# Editing a minibinder against a Mesorhizobium TOBE domain-containing protein

Target, a TOBE domain-containing protein from an unclassified Mesorhizobium (possibly a single domain of it): AARAARFVAHFVGNVNMFEGKVAERTDKTARITGATGAQILVENAGNAAAAGADIVFAIRPEKIKVSSKKPADGVNALEGEVYDIAYLGDMTVYHVRLDDGQLVRASALNAARITEDPLTWNDRAWVSFRPDAGVVLTR

Starting minibinder, 79 residues: DDYFELQLSIFKVNFFLEENGVEGYVDEEEVLKLAFVLLKVLKDNANSDKSDEEIKKIFLDKVKENYPEIYEKLIKAEQ

Structure prediction before any mutation:
């Protein structure tokens, strides 16, 4: 029941969607450029996501990390500002406005938060995620 | 764009299955059936103020009606 209730929130609720065009492809990866020029690398984009294609990268909030310091190489990293924080018992949801205006939600278990730099309202923050953390949707 | 919305519904169904521990018991054809049900439910309720719980209930009721064998897999995971 508790697992089902949390899953319902993600089931129909907010999914982060990064819209853009495929700039470069390899067999495994695609580099995606958003309308404002922000770039992300994604894996397993499939054959329909050829160079020049319009795509959406969909990613769940629990797959996104938020940090005060720039993350290590090897992940997508975008900068923004924390504009809201929701405390939900065993987890925290960060609402981040990226510099290009994109709104992002990221969730973290509160136990994991103990070992990271604290973030509060209006702090500059990095949003990061692995290239394989979501799925590519095409039109 | 119906194709895009179907892809998003498939993503949401796969997320649902993963969180309930049943992704290995539902094959790709069954996932697609669930995705069409979800797509219809979401379209039918696009302008409603129904909660996520209410939408889930409608979805599961429709799955039970149209695909009872799949429904049984889903409810065993929830208990």

The site on the target combined a largely hydrophobic strand surface (M17, V56, A58, V135, L137), the charged residues R60 and E62, and an N-terminal stretch of loop and short helix bearing F7, F11 and V12. In the starting design, binder helix 1 ran from the strands to that stretch, while helices 2 and 3 met the short helix.

Nothing was measured: all structures and effects on binding were computational predictions. Each trial was built on, and compared with, the best design so far, and only edits that improved the ranking were kept.

## Trial 1. D52Y

D52Y, in binder helix 3, ranked worse than the starting design. The aspartate had rested against target V12, whereas the tyrosine variant could not be placed with confidence. An aromatic ring may have been too bulky beside the target's short helix.

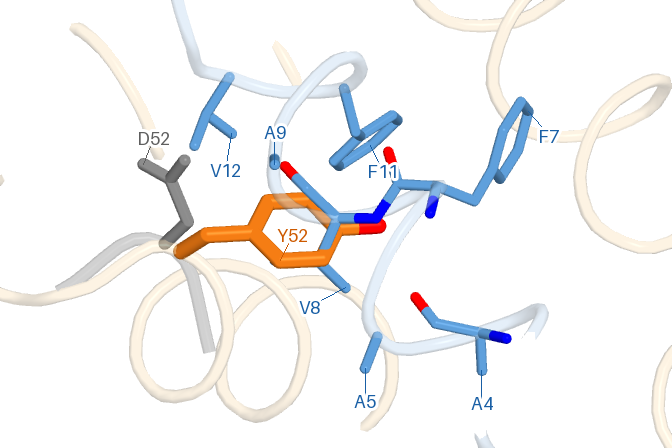
D52Y overlaid on the earlier pose near target A9, F11 and V12, with the old side chain gray, the new one orange and target residues blue. Here and below, any dashes link polar atoms that lie close in one sampled model; the discussion ignores those that don't recur across predictions.

## Trial 2. E19V

E19V, in helix 1, was predicted to weaken binding. The glutamate had only grazed target R6 and F7, and the variant had no reliable pose. Such marginal contacts explained little, although valine's low helix propensity or the loss of charge near an arginine could have mattered.

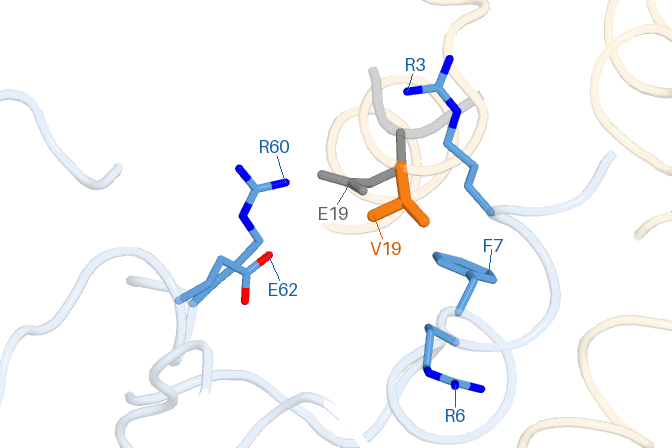
E19V with target R6, F7, R60 and E62.

## Trial 3. F11M/F15Y

With F11M/F15Y in helix 1, the modelled interaction got weaker. Binder F11 had lain against target V15, A58, R60 and V135, and binder F15 against R60; after editing, the binding geometry was uncertain. Flexible methionine may have filled that patch less well than a flat ring, but the trial did not separate the edits.

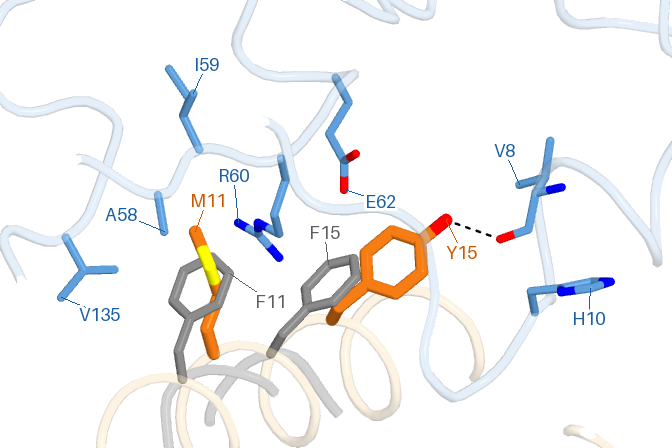
F11M/F15Y with target H10, A58, R60, E62 and V135.

## Trial 4. D1W

D1W, at the binder's N-terminus, ranked worse. The aspartate had made only glancing contact with target R139, and no dependable pose emerged with tryptophan. The contacts offered no clear explanation.

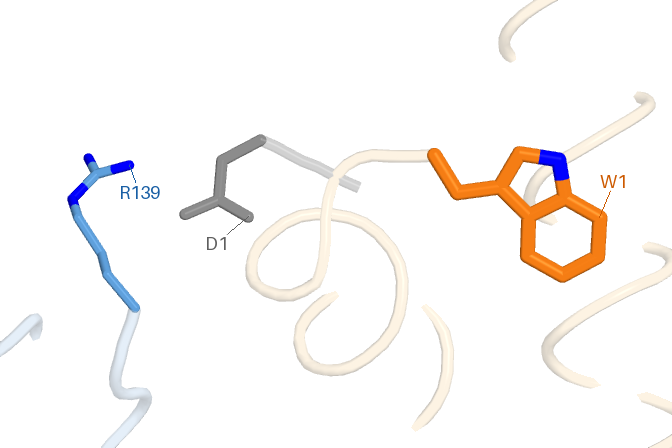
D1W overlaid on the earlier pose beside target R139.

## Trial 5. F59M

The helix 3 edit F59M was predicted to be damaging. Binder F59 had packed against target F11, and the methionine variant lacked a trustworthy placement. Since methionine is also hydrophobic, the shape of the ring probably mattered.

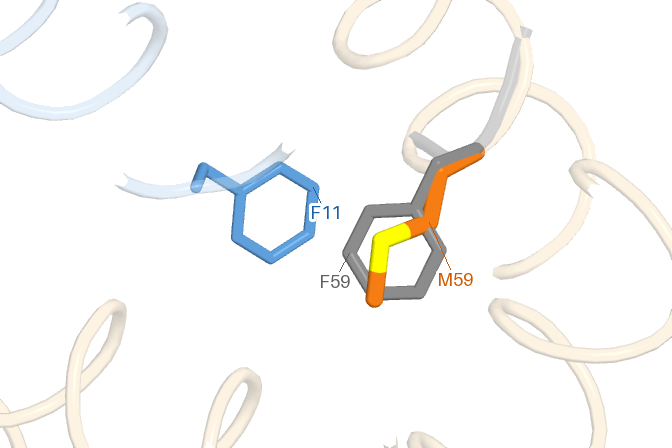
F59M overlaid on the earlier pose beside target F11.

## Trial 6. F11W

F11W in the binder weakened the modelled interaction. Phenylalanine had fitted among target V15, A58, R60 and V135, but tryptophan left the pose unresolved. The patch may have had too little room for a double ring.

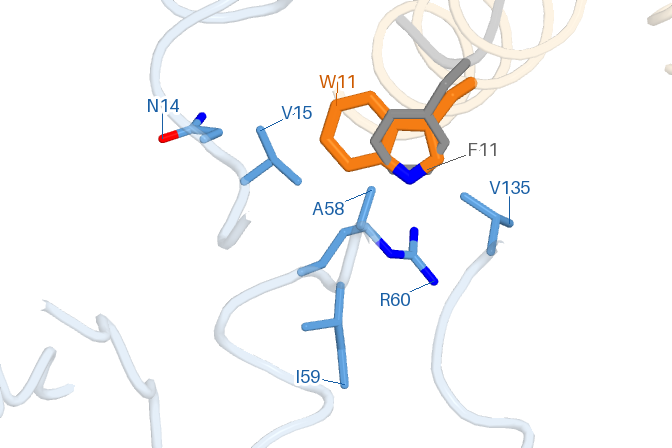
Binder F11W with target V15, A58, R60 and V135.

## Trial 7. F4Y/Q7H

F4Y/Q7H, early in helix 1, ranked worse. Binder F4 had covered target V56, L137 and R139, while Q7 touched L137 and hydrogen-bonded to the target backbone at T138. The new contacts could not be assigned reliably. A hydroxyl may have been unwelcome on the hydrophobic strands, or histidine may have lacked glutamine's reach.

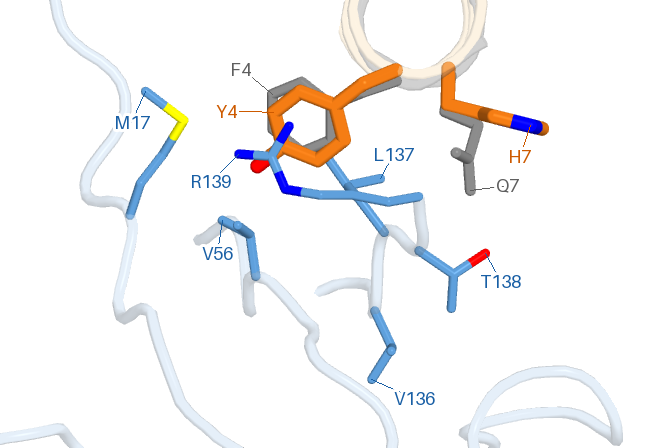
F4Y/Q7H overlaid on the earlier pose near target V56, L137, T138 and R139.

## Trial 8. F4Y/L17Q

F4Y/L17Q, both in helix 1, was predicted to weaken binding. Binder L17, unlike F4, had made no lasting target contact, and the variant's position was uncertain. A second loss involving F4Y cast suspicion on the tyrosine, though a polar residue at position 17 might also have disturbed the binder's own packing.

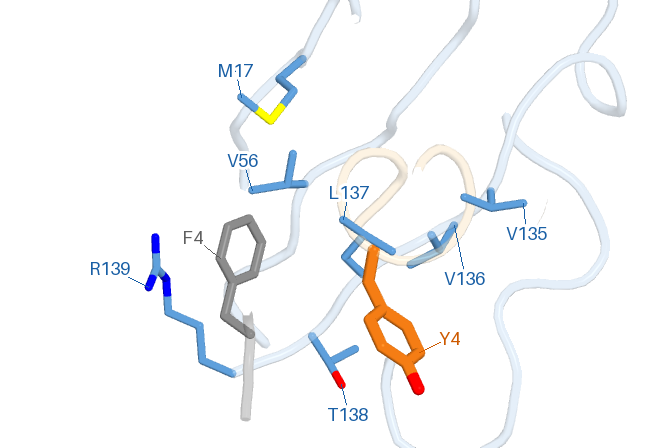
F4Y overlaid on the earlier pose near target M17, V56, L137 and R139.

## Trial 9. F59Y

After F59Y, the modelled interaction was weaker. The ring-to-ring contact with target F11 gave way to an ill-defined complex. Together with F59M, this suggested that binder position 59 suited a side chain both aromatic and nonpolar.

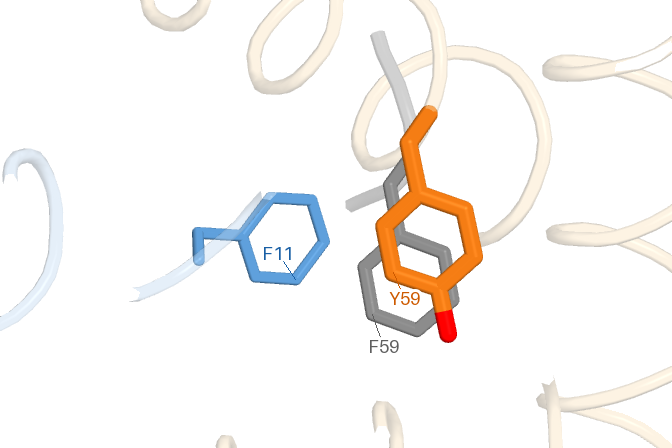
F59Y beside target F11.

## Trial 10. E18K/D52M

E18K/D52M, spanning helices 1 and 3, ranked worse. Binder E18 had formed a salt bridge with target R60, and D52 had touched target V12; the variant gave no credible pose. Lysine would be expected to repel R60, but D52M may have contributed, since the other replacement of D52 had also fared poorly.

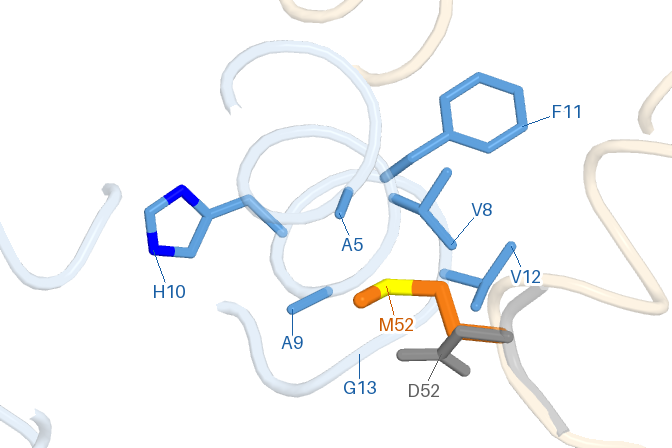
D52M overlaid on the earlier pose near target A9, F11 and V12.

## Trial 11. K56T

K56T, in helix 3, was predicted to strengthen binding, and the variant became the best design so far. Lysine had merely brushed target V8, whereas threonine packed against target A9. Elsewhere, binder E19 gained contact with target V8, binder N20 hydrogen-bonded to the V8 backbone, and binder L60 met target F7. Replacing a long, charged side chain with a compact one plausibly let the target's N-terminal loop settle against the binder.

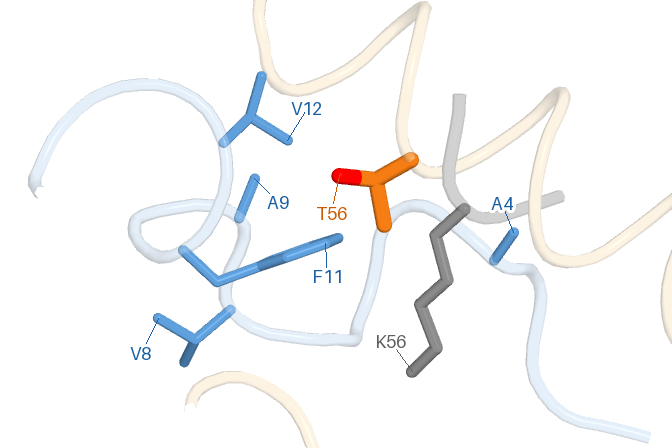
K56T with target V8, A9, F11 and V12.

## Trial 12. K12F

K12F, in helix 1, ranked far worse than the K56T design. Lysine had only skimmed target F11 and V15, and the phenylalanine variant could not be positioned reliably. Those light contacts did not account for so large a loss, although a rigid ring may have been harder to accommodate than a flexible chain.

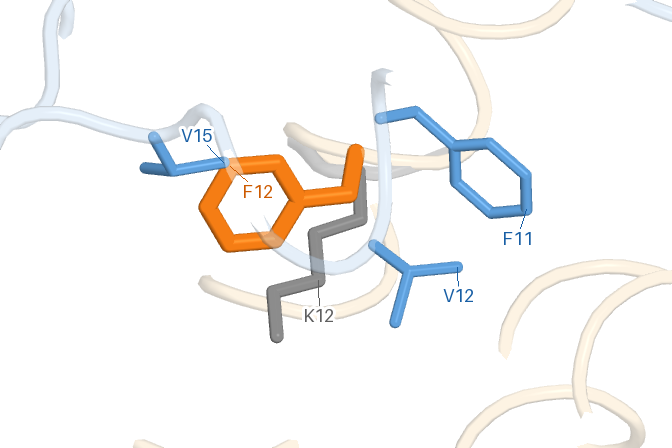
K12F overlaid on the earlier pose near target F11, V12 and V15.

## Trial 13. K12F/F15W

K12F/F15W was predicted to be severely damaging. Binder F15 had leaned on target R60, and neither new ring had a well-defined place in the complex. Because K12F alone had caused a large loss, the trial showed only that tryptophan at position 15 did not rescue it.

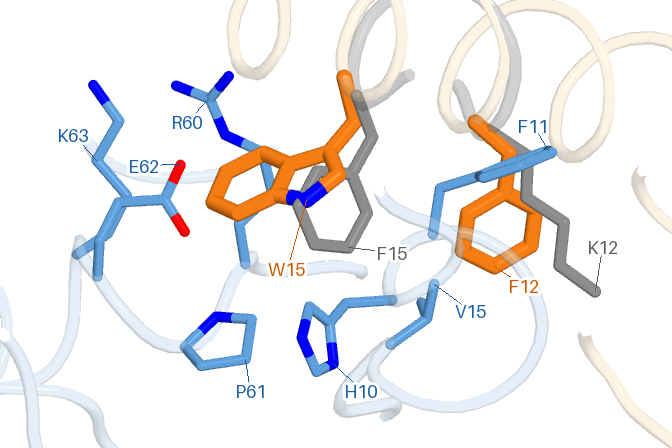
K12F/F15W overlaid on the earlier pose near target F11, V15, R60 and E62.

## Trial 14. K12F/E19S

With K12F/E19S, the modelled interaction got weaker. Here binder F12 did pack against target F11 and V15, but the pose shifted, and S19 lost the glutamate's contact with target V8. Also lost were the hydrogen bond from binder N20 to V8 and the contacts of binder I55 and I75 with target V12 and F7, respectively. The ring seemed to gain local packing at the expense of the wider interface.

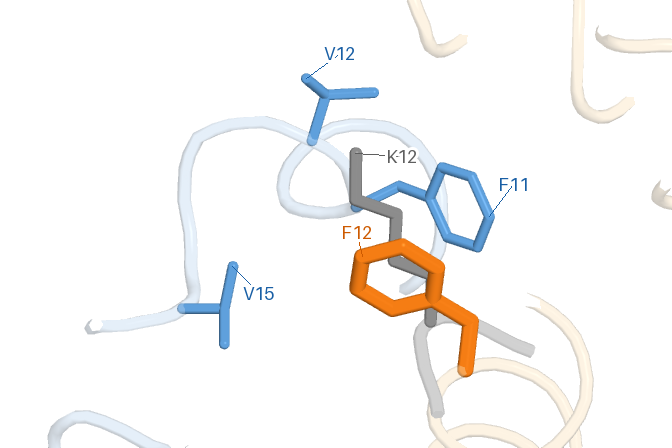
K12F with target F11, V12 and V15.

## Trial 15. N20Y/L38Y

N20Y/L38Y, in helices 1 and 2, ranked far worse. Binder N20 had nestled against target F7 and V8 and bonded to the V8 backbone, while binder L38 touched target F11. No convincing pose remained. Either tyrosine could have crowded the site, and Y20 was unlikely to reproduce the hydrogen bond of the short amide.

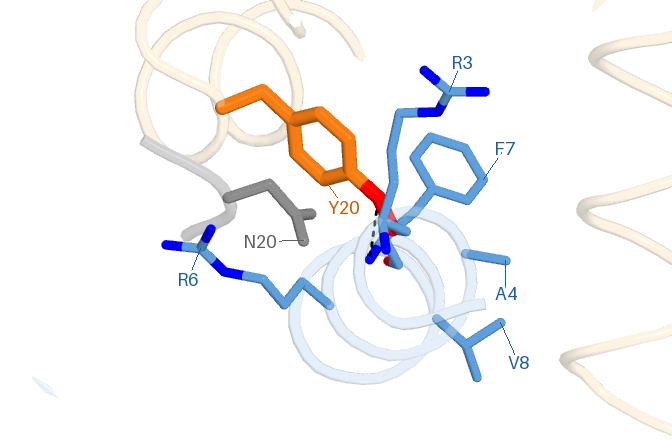
N20Y with target R6, F7 and V8.

## Trial 16. F15G

F15G was predicted to weaken binding. Without the ring, position 15 scarcely reached target R60, and the binder moved. Binder L8 lost contact with target M17, N20 lost its bond to the target V8 backbone, and E19 approached the like charge of target E62. The ring probably helped to seat helix 1, which glycine may also have destabilized.

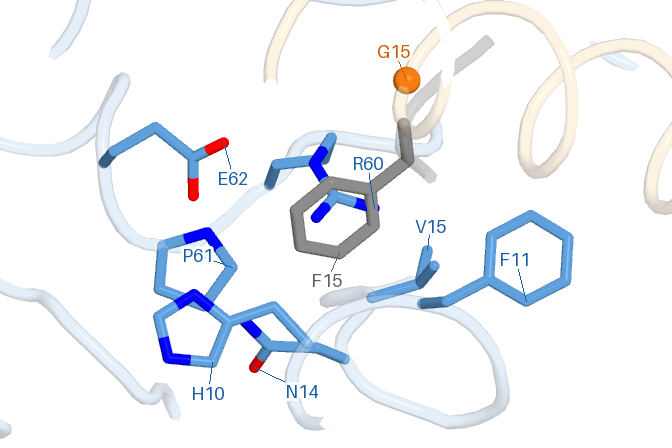
F15G with target H10, V15, R60 and E62.

## Trial 17. F15Y/L60E

F15Y/L60E, in helices 1 and 3, ranked far better, and both edits joined K56T in the best design so far. Binder F15 had packed only against target R60. Y15 kept that contact, added target H10, F11 and V15, and hydrogen-bonded to target E62 and the N14 backbone. Binder L60 had touched target A4 and F7, whereas E60 lay along A5, R6 and F7 and hydrogen-bonded to the backbone of the latter two. In addition, binder K12 bonded to the target V12 backbone, T56 reached target F7, and K57 met target R3.

Both edits supplied polar groups that appeared to suit their surroundings: a tyrosine hydroxyl can donate and accept hydrogen bonds, and a carboxylate can hold exposed backbone amides in a loop. Neither edit could be credited alone. The earlier loss with F15Y in trial 3 may have reflected the accompanying F11M or the absence of T56 and E60.

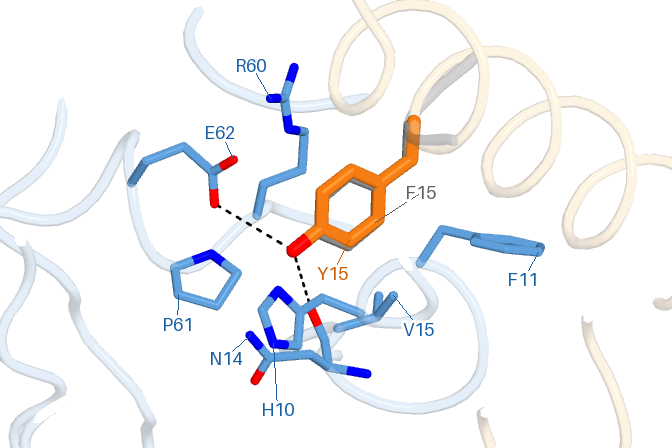
F15Y with target H10, F11, N14, V15, R60 and E62.

## Trial 18. Q7E/T56S

Q7E/T56S made the modelled interaction much weaker than that of the F15Y/K56T/L60E design. Binder E7 hardly touched target L137 and lacked the glutamine's bond to the T138 backbone, perhaps because a carboxylate cannot donate a hydrogen bond. Binder T56 had packed against target A5, F7, A9 and F11, whereas S56 instead contacted V8 and bonded to its backbone, suggesting a packing role for the threonine methyl group. Binder Y15 gained contact with target P61 but lost its bond to N14, and the salt bridge between binder E78 and target R6 disappeared. The share of each edit remained unknown.

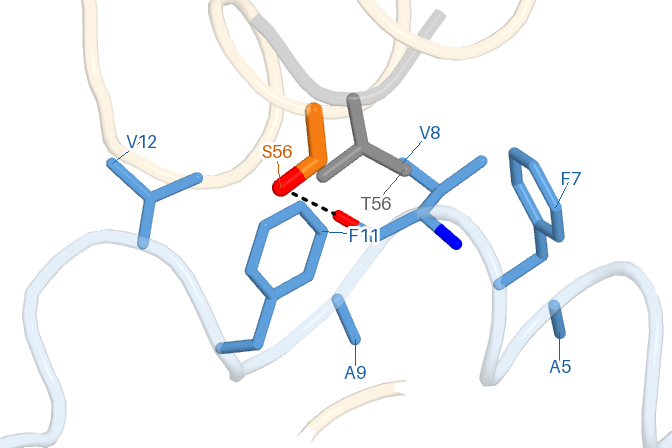
T56S with target A5, F7, V8, A9 and F11.

## Trial 19. F11Y/I75T

F11Y/I75T, in helices 1 and 4, was predicted to weaken binding greatly. Binder F11 had sat among target V15, A58, I59, R60 and V135, and I75 against target R6 and F7; the variant's arrangement was uncertain. Burial of a hydroxyl in a mostly nonpolar patch, reduced hydrophobic cover for target F7, or both could have been responsible.

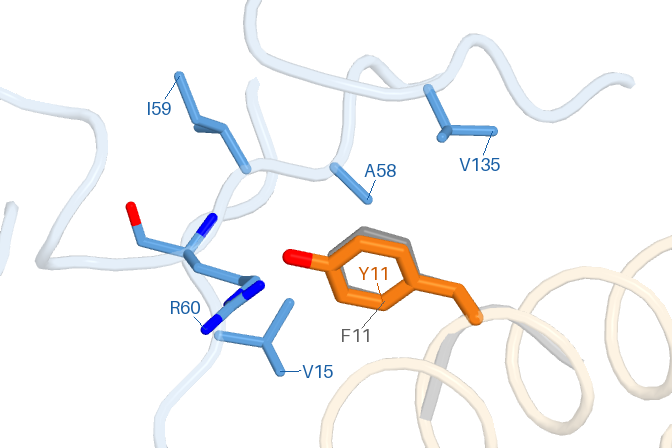
Binder F11Y overlaid on the earlier pose near target V15, A58, I59, R60 and V135.

## The final design and the target's preferences

The best design overall carried F15Y/K56T/L60E, ranked far better than the start and had a confidently predicted interface.

Final sequence: DDYFELQLSIFKVNYFLEENGVEGYVDEEEVLKLAFVLLKVLKDNANSDKSDEEITKIFEDKVKENYPEIYEKLIKAEQ

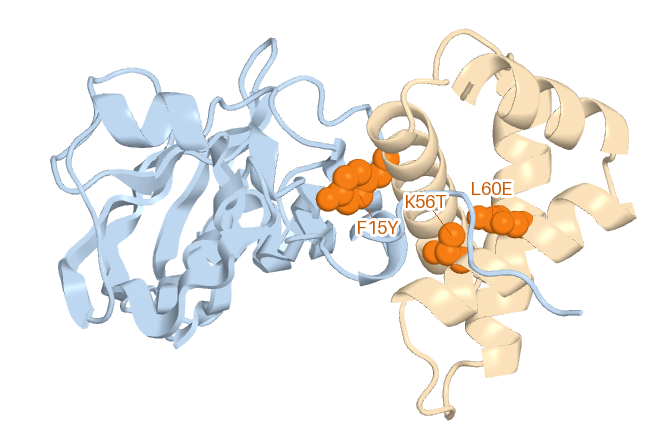
The whole final complex, with the target pale blue, the binder pale orange and side chains that differ from the start as orange spheres.

The predictions favored a hydrophobic base, with binder F4, L8 and F11 on the target's strand surface and binder F16, L38 and F59 around target F11. Phenylalanine outranked every alternative tried at binder positions 11 and 59. Polar anchors complemented this packing: an amide at binder position 7 for the target T138 backbone, another at 20 for the V8 backbone, and acidic residues at 18 and 78 for target R60 and R6.

The predicted gains centred on the target's N-terminal stretch. They favored a compact threonine at binder position 56 and, as a pair, tyrosine at 15 to reach target N14 and E62 with glutamate at 60 to hold the backbone of target R6 and F7.

The predictions argued against aromatic bulk at binder positions 1, 12 and 52, glycine at 15 and valine at 19. Less certainly, because the evidence came from combined edits, they also disfavored charge reversal at 18, replacement of the amides at 7 and 20, tyrosine at 4 or 38, and smaller polar side chains in place of T56 or I75.